User: The target is a glycosyltransferase family 2 protein from Bacillota, possibly just one domain: MSKVSIIVPIYKVENFLGRCINSIVNQSYKNLEIILVDDGSPDKCGVMIDEYKKSDSRIISLHKKNGGLSDARNYGMKYVTGEYVFFLDSDDYIELDTIEYLVENIKKTMLT

The starting binder is a nanobody, numbered sequentially rather than by an antibody scheme: EVQLVESGGGLVQAGGSLRLSCVASGITISTNLMAWYRQPPGNERDWVATILFSRINYADSVKGRFTVSRDNAKNTLYLQMNSLEPEDTATYYCWDVTDNIWGQGTLVTVSS

Co-folded model of the target and the binder:
Amino acid sequence: MSKVSIIVPIYKVENFLGRCINSIVNQSYKNLEIILVDDGSPDKCGVMIDEYKKSDSRIISLHKKNGGLSDARNYGMKYVTGEYVFFLDSDDYIELDTIEYLVENIKKTMLT
Amino acid sequence: EVQLVESGGGLVQAGGSLRLSCVASGITISTNLMAWYRQPPGNERDWVATILFSRINYADSVKGRFTVSRDNAKNTLYLQMNSLEPEDTATYYCWDVTDNIWGQGTLVTVSS
Repeated sequence: MSKVSIIVPIYKVENFLGRCINSIVNQSYKNLEIILVDDGSPDKCGVMIDEYKKSDSRIISLHKKNGGLSDARNYGMKYVTGEYVFFLDSDDYIELDTIEYLVENIKKTMLT
Repeated sequence: EVQLVESGGGLVQAGGSLRLSCVASGITISTNLMAWYRQPPGNERDWVATILFSRINYADSVKGRFTVSRDNAKNTLYLQMNSLEPEDTATYYCWDVTDNIWGQGTLVTVSS
């Protein structure tokens, strides 16, 4: 089973972040590396991602000085060990089977 | 109105047991990351435990003595505290990390 790395850049989204992370943790595809990048958020996001790390060993919580979306994504890329990498916006969420579906489609394309 | 209400605190002798309850209203906590924290007198809040679905994690200081459970039908989070020590004296809070909502706390005093 291929490992999938999901990078989530985070800044000032404390009211949306929980649903985003829950949607990743609850994915039907289990072989995940969940890279949460706190881009120097002034709200509770930093504390929240450290709390989520306590609950799920697949989570890597990272904290950096604010540098903007591209900088946070690049910072997260340094920690990737997965065969596939997906980016998810911290104010968004995904359906239960989204990663499973995407991996299946990638593998179908590779077999042709 | 959305709130978390802790109860079950009180005075107990060392070696005793207490069960704390955290009742949620206005939200459903069944799929949320929930945590127990405690604040000893004159100190900062310390992490005690987290629960997300079947994933339960404990601070080293309480492992083997404290048990977290969730009753989804009653929308209630529990903390069973056994073999209590004076160092467990604190105000205990539940935190809905997913929705970023704290309860008001319940005081536990453990006498020697």

Where does it sit?

Reply: The site is a largely helical surface, with target G18, I21, N22, V25 and N26 on one stretch and K44, V47, M48, E51, Y52, K54 and S55 on another. Loops add E14, D56 and R58. All three binder CDRs take part, along with framework Y37 and W47. Every structure and outcome here is computed, not measured.

User: What does L33I+N100T do? In CDR1, L33 rests against target E51 and Y52, while N100 in CDR3 only grazes target E14 and K44.

Reply: The pair is predicted to be damaging, and no reliable binding pose emerges. Isoleucine branches closer to the backbone than leucine and may fit poorly, though this design cannot separate the substitutions.

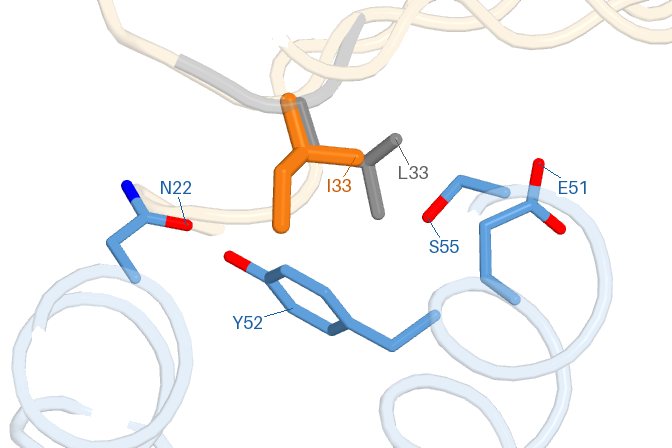
L33I overlaid on the parent's pose near target N22, E51, Y52 and S55, with the old side chain gray, the new one orange and target residues blue. Throughout, dashed lines are the polar contacts of just the one model drawn; some don't hold up in repeat predictions, and the text doesn't count them.

User: And F53M? This CDR2 ring lies against target N26.

Reply: It is predicted to be tolerated, with no real gain, so the parent stays. Methionine only brushes N26, and binder Y37 and V97 lose contacts with target K54 and Y52, respectively. The ring seems dispensable here.

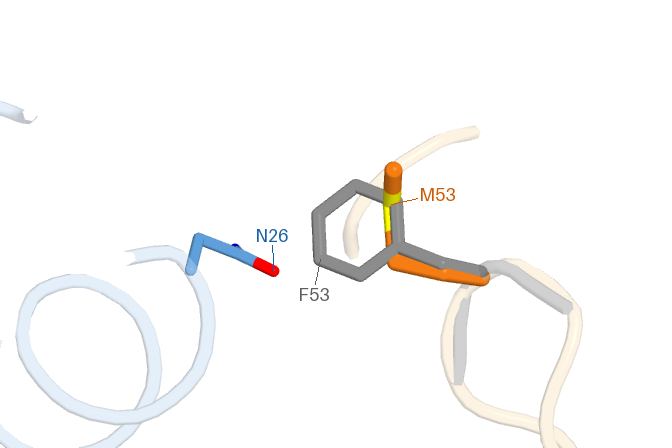
F53M beside target N26.

User: How about L33F+N100S, again replacing the leucine against target E51 and Y52 and the lightly engaged asparagine?

Reply: This is predicted to be damaging, leaving the binder's placement uncertain. A rigid ring may not fit the leucine's space, but the serine could also contribute.

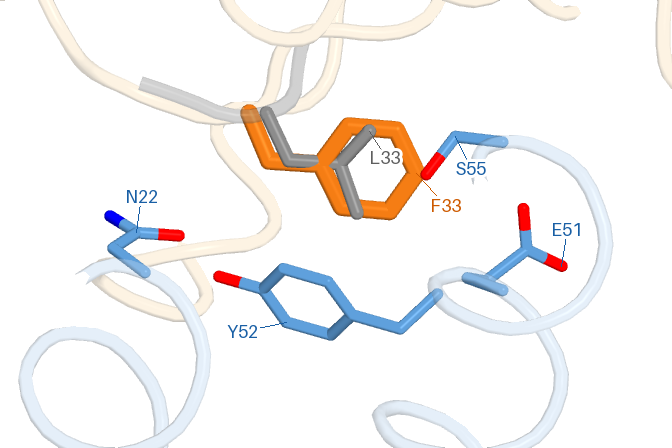
L33F with target N22, E51, Y52 and S55.

User: In CDR2, R55 forms a salt bridge with target D56, close to the like-charged R58. N57 touches target K54 and hydrogen-bonds to its backbone. What about R55Y+N57R?

Reply: That combination is predicted to be severely damaging, with no dependable pose. Tyrosine cannot form the salt bridge, and the new arginine brings positive charge toward target K54. Either could be responsible.

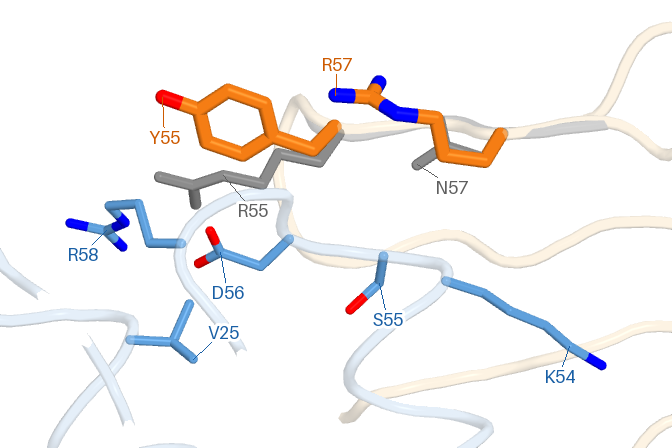
R55Y+N57R overlaid on the parent's pose near target V25, K54, S55, D56 and R58.

User: What of L33Y+F53W, where the old residues meet target E51 and Y52, and target N26, respectively?

Reply: Enlarging both is predicted to be very damaging. The complex cannot be modelled with confidence, perhaps because the larger rings crowd the helices.

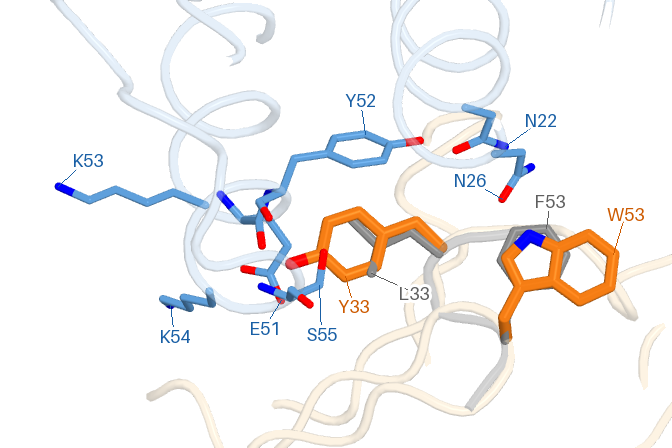
L33Y+F53W overlaid on the parent's pose, with target residues including N26, E51 and Y52.

User: L52 in CDR2 touches target V25 and Y52, and V97 in CDR3 touches target M48, E51 and Y52. How does L52E+V97T fare?

Reply: It is predicted to be strongly damaging, and no convincing pose is found. Both substitutions put polar groups against partly hydrophobic surface, where shedding water probably costs more than it returns.

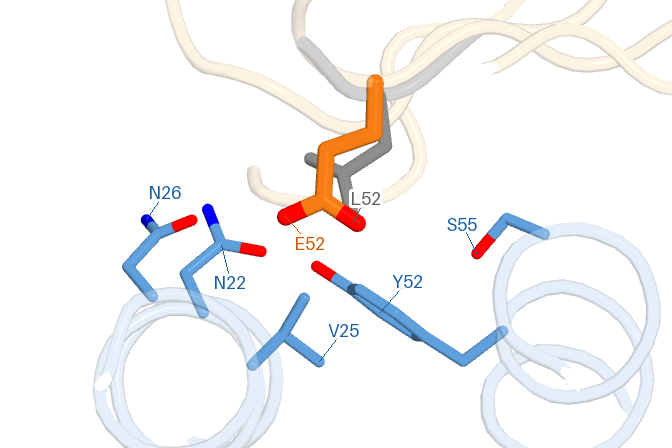
L52E overlaid on the parent's pose near target N22, V25, N26, Y52 and S55.

User: V97A+T98E changes that valine and its neighbor, which contacts target G18 and N22 and hydrogen-bonds to target N22 and Y52. What happens?

Reply: Together they are predicted to be damaging, with the docking left unresolved. Alanine offers target M48 less surface, and glutamate may be too long to keep threonine's hydrogen bonds.

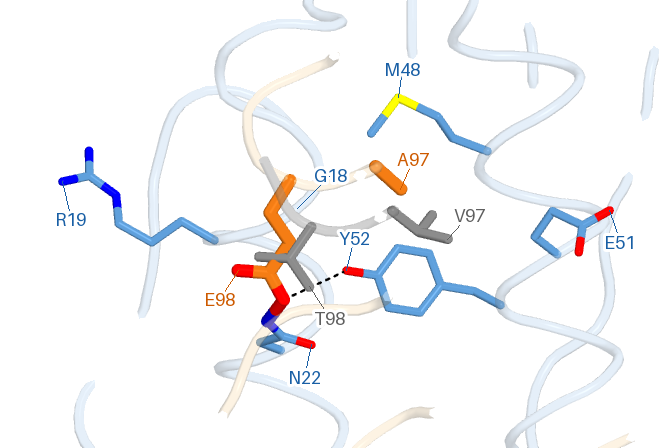
V97A+T98E with target G18, R19, N22, M48, E51 and Y52.

User: And F53N+V97K, replacing the ring at target N26 and the valine at target M48, E51 and Y52?

Reply: This design is predicted to be damaging and yields no trustworthy pose. Lysine might seem a partner for E51, but its charge would also lie near M48. A hydrophobic residue may suit position 97 better, although each substitution there has had a companion.

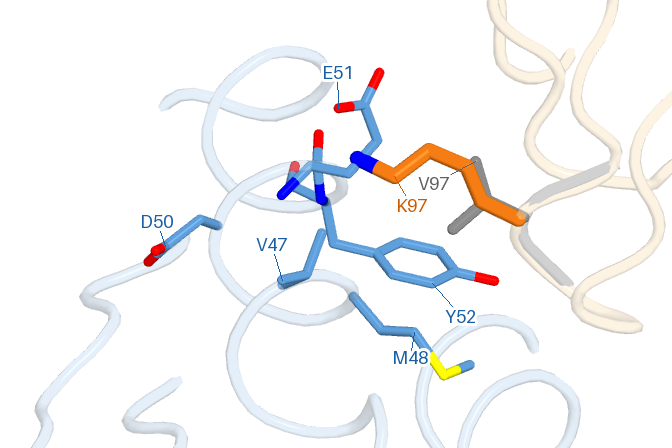
V97K overlaid on the parent's pose near target V47, M48, D50, E51 and Y52.

User: What does L33I do alone, at the contact with target E51 and Y52?

Reply: By itself it is predicted to be damaging, again without a reliable pose. That is enough to account for the L33I+N100T result. The two side chains have the same size and similar hydrophobicity, so leucine's shape probably matters.

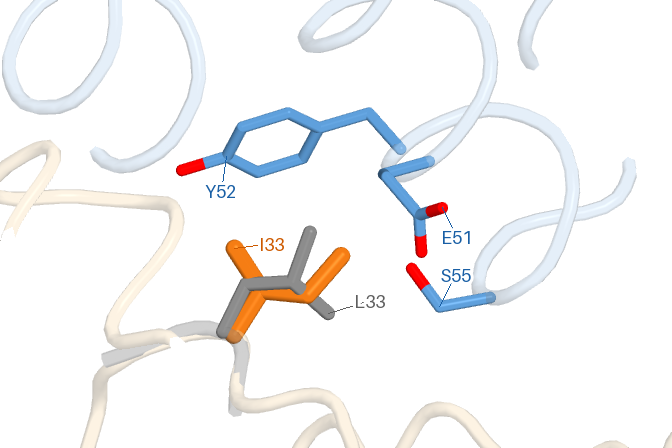
L33I with target E51, Y52 and S55.

User: T31 in CDR1 hydrogen-bonds to target N22 through its backbone, and N100 skims target E14 and K44. What about T31I+N100D?

Reply: The pair is predicted to be damaging, and the binder has no well-defined placement. Aspartate could be repelled by E14 or attracted by K44, so the cause is unclear.

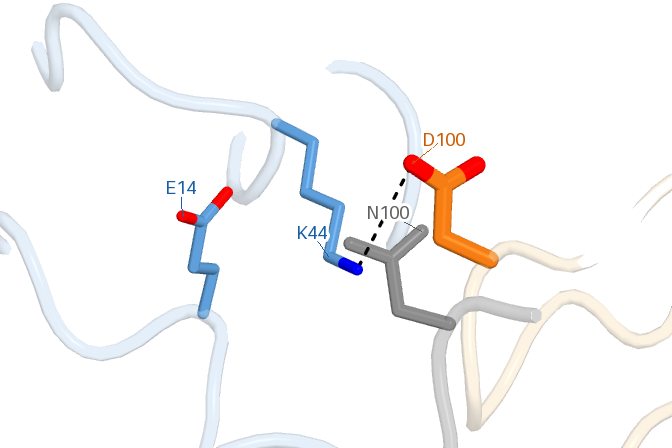
N100D with target E14 and K44.

User: T50 in CDR2 leans on target E51. How does T50I fare?

Reply: It is predicted to be advantageous and becomes the new parent. Isoleucine keeps E51 and reaches target K54 and S55. Binder R55 gains contact with target V25 and S55, while binder V97 loses target Y52. The larger nonpolar side chain probably fills space against the hydrocarbon parts of E51 and K54.

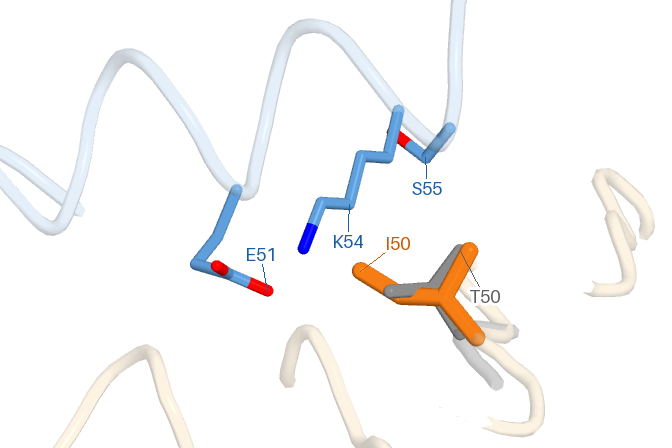
T50I with target E51, K54 and S55.

User: In this parent, F53 meets target N22 and N26, and R55 touches target V25 and S55 while salt-bridging to D56. What does F53M+R55K do?

Reply: It is predicted to be severely damaging, with no credible pose. F53M was tolerated in the earlier parent, which casts suspicion on R55K without isolating it. Lysine keeps the charge but may lack the reach and broad hydrogen-bonding group of arginine.

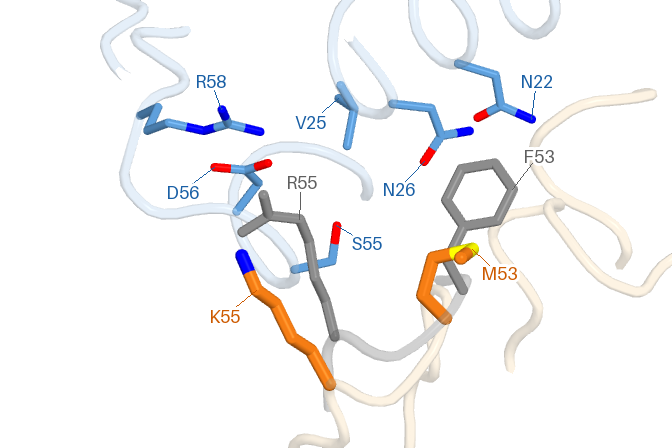
F53M+R55K with target N22, V25, N26, S55, D56 and R58.

User: And L52F? The leucine now lies against target V25, Y52 and S55.

Reply: This substitution is predicted to be damaging. The ring adds target N22, and binder N100 gains a hydrogen bond to target E14. However, binder Y37 loses its hydrogen bond to target K54, binder I50 loses target E51, and binder R55 loses target V25. The ring seems to gain its contact by displacing neighbors.

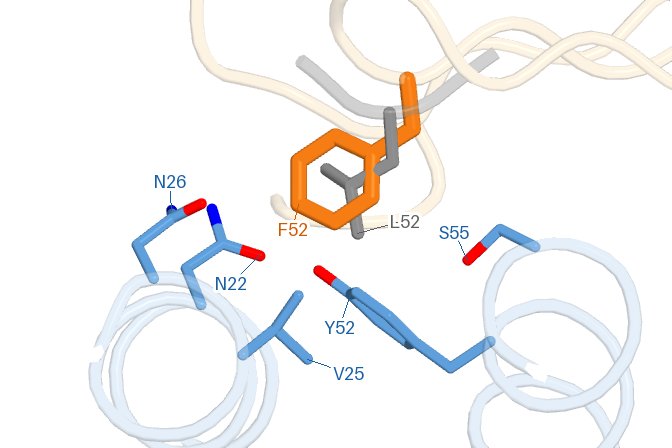
L52F with target N22, V25, N26, Y52 and S55.

User: What about I50S+F53L? I50 covers target E51, K54 and S55, and F53 covers target N22 and N26.

Reply: The combination is predicted to be damaging. Serine hydrogen-bonds to E51 but gives up the wider packing, and leucine hardly reaches N26. Binder T98 gains a hydrogen bond to target N22, but binder Y37 loses its bond to target K54, and binder R55 slips off target V25 and S55. The new polar contacts apparently do not repay these losses.

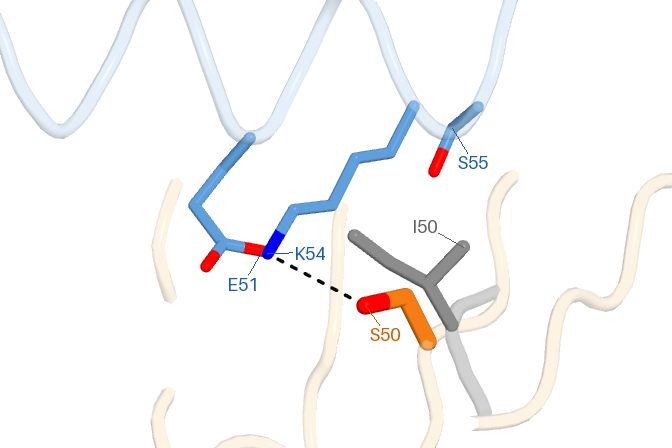
I50S with target E51, K54 and S55.

User: T31 still has its backbone hydrogen bond to target N22, and N100 now rests on target K44. How does T31E+N100G fare?

Reply: It is predicted to be highly advantageous, and both substitutions enter the parent. E31 keeps the backbone bond, and G100 only grazes K44. These contacts do not explain the gain. Glycine might relax CDR3, but neither substitution can be credited alone.

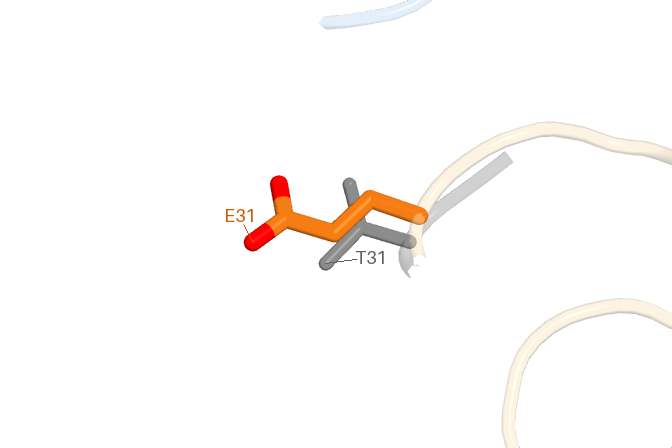
T31E, with no target residue close enough to draw.

User: L52 touches target V25, Y52 and S55, while T98 now makes a backbone hydrogen bond to target K44. What does L52F+T98H do?

Reply: This pair is predicted to be very damaging. Phenylalanine keeps target Y52 but trades V25 and S55 for G18, I21 and N22. Histidine leaves K44, touches target M48 and hydrogen-bonds to the backbone of target E14. Binder E31, F53 and R55 lose contacts with target N22, N26 and S55, respectively. Two larger side chains may push the binder out of register.

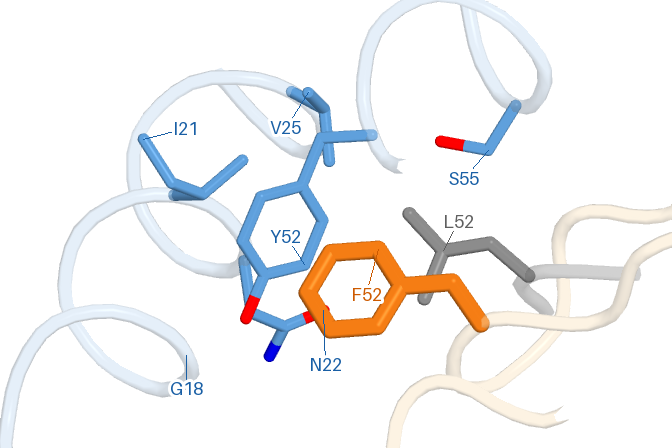
L52F with target G18, I21, N22, V25, Y52 and S55.

User: And L52Y+T98N, replacing the same leucine and the same threonine bonded to target K44?

Reply: This one is predicted to be advantageous and becomes the parent. The new tyrosine keeps target V25, Y52 and S55, adds I21 and N22, and hydrogen-bonds to both the backbone and side chain of N22. Binder N98 keeps the K44 bond and adds one to target Y52, while binder R55 loses packing with target V25. The hydroxyl may anchor the ring in a way phenylalanine cannot, though T98N could share the credit.

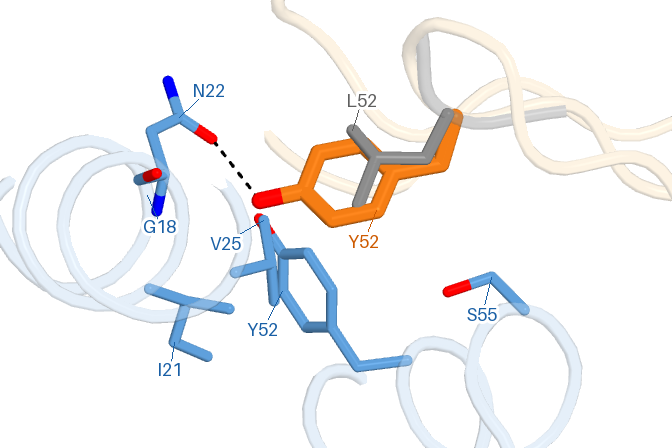
L52Y with target G18, I21, N22, V25, Y52 and S55.

User: S54 in CDR2 has no consistent target contact. What about S54D?

Reply: It is predicted to be tolerated, making no real difference, and is not carried forward. Aspartate finds no steady partner either, probably because the position faces solvent.

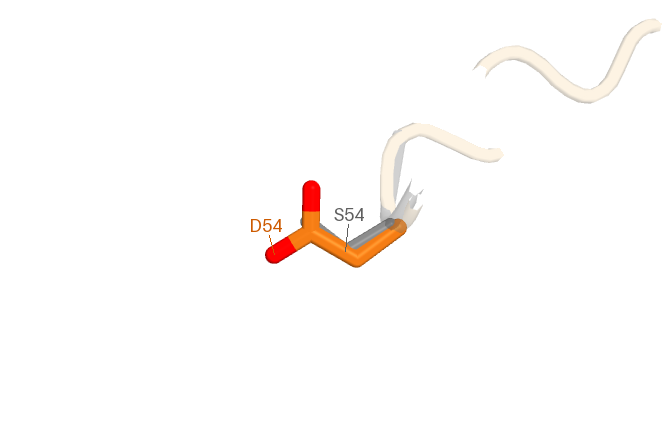
S54D, with no target residue close enough to draw.

User: Which design is best overall?

Reply: The one carrying T31E+T50I+L52Y+T98N+N100G, which has a confidently modelled interface and is predicted to bind far better than the start: EVQLVESGGGLVQAGGSLRLSCVASGITISENLMAWYRQPPGNERDWVAIIYFSRINYADSVKGRFTVSRDNAKNTLYLQMNSLEPEDTATYYCWDVNDGIWGQGTLVTVSS

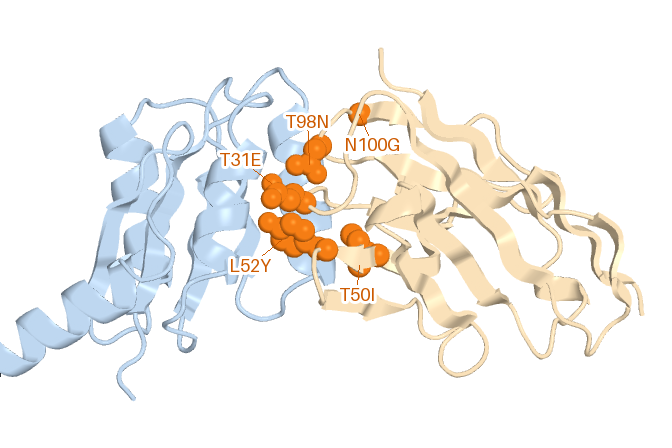
The final complex, with the target pale blue, the binder pale orange and the changed side chains as orange spheres.

User: What does this target want from a binder?

Reply: The predictions favor close hydrophobic packing around target E51 and Y52, supported by hydrogen bonds. On the binder, that means leucine at 33, isoleucine at 50 and probably valine at 97. Binder Y37, W47 and W95 also contact this helix, but are never varied.

At binder position 52 they favor a tyrosine that bonds to target N22, together with asparagine at 98 bonding to target K44 and Y52. Binder R55, paired with target D56, and binder N57, bonded to the backbone of target K54, appear worth keeping. E31 and G100 are favored as a pair for unclear reasons, while 54, and to a lesser degree 53, allow some latitude.

They argue against isoleucine at 33 and phenylalanine at 52. Less certainly, since the evidence comes from paired substitutions, they disfavor rings at 33, serine at 50, charge at 52, replacing R55, small or polar residues at 97, and glutamate or histidine at 98.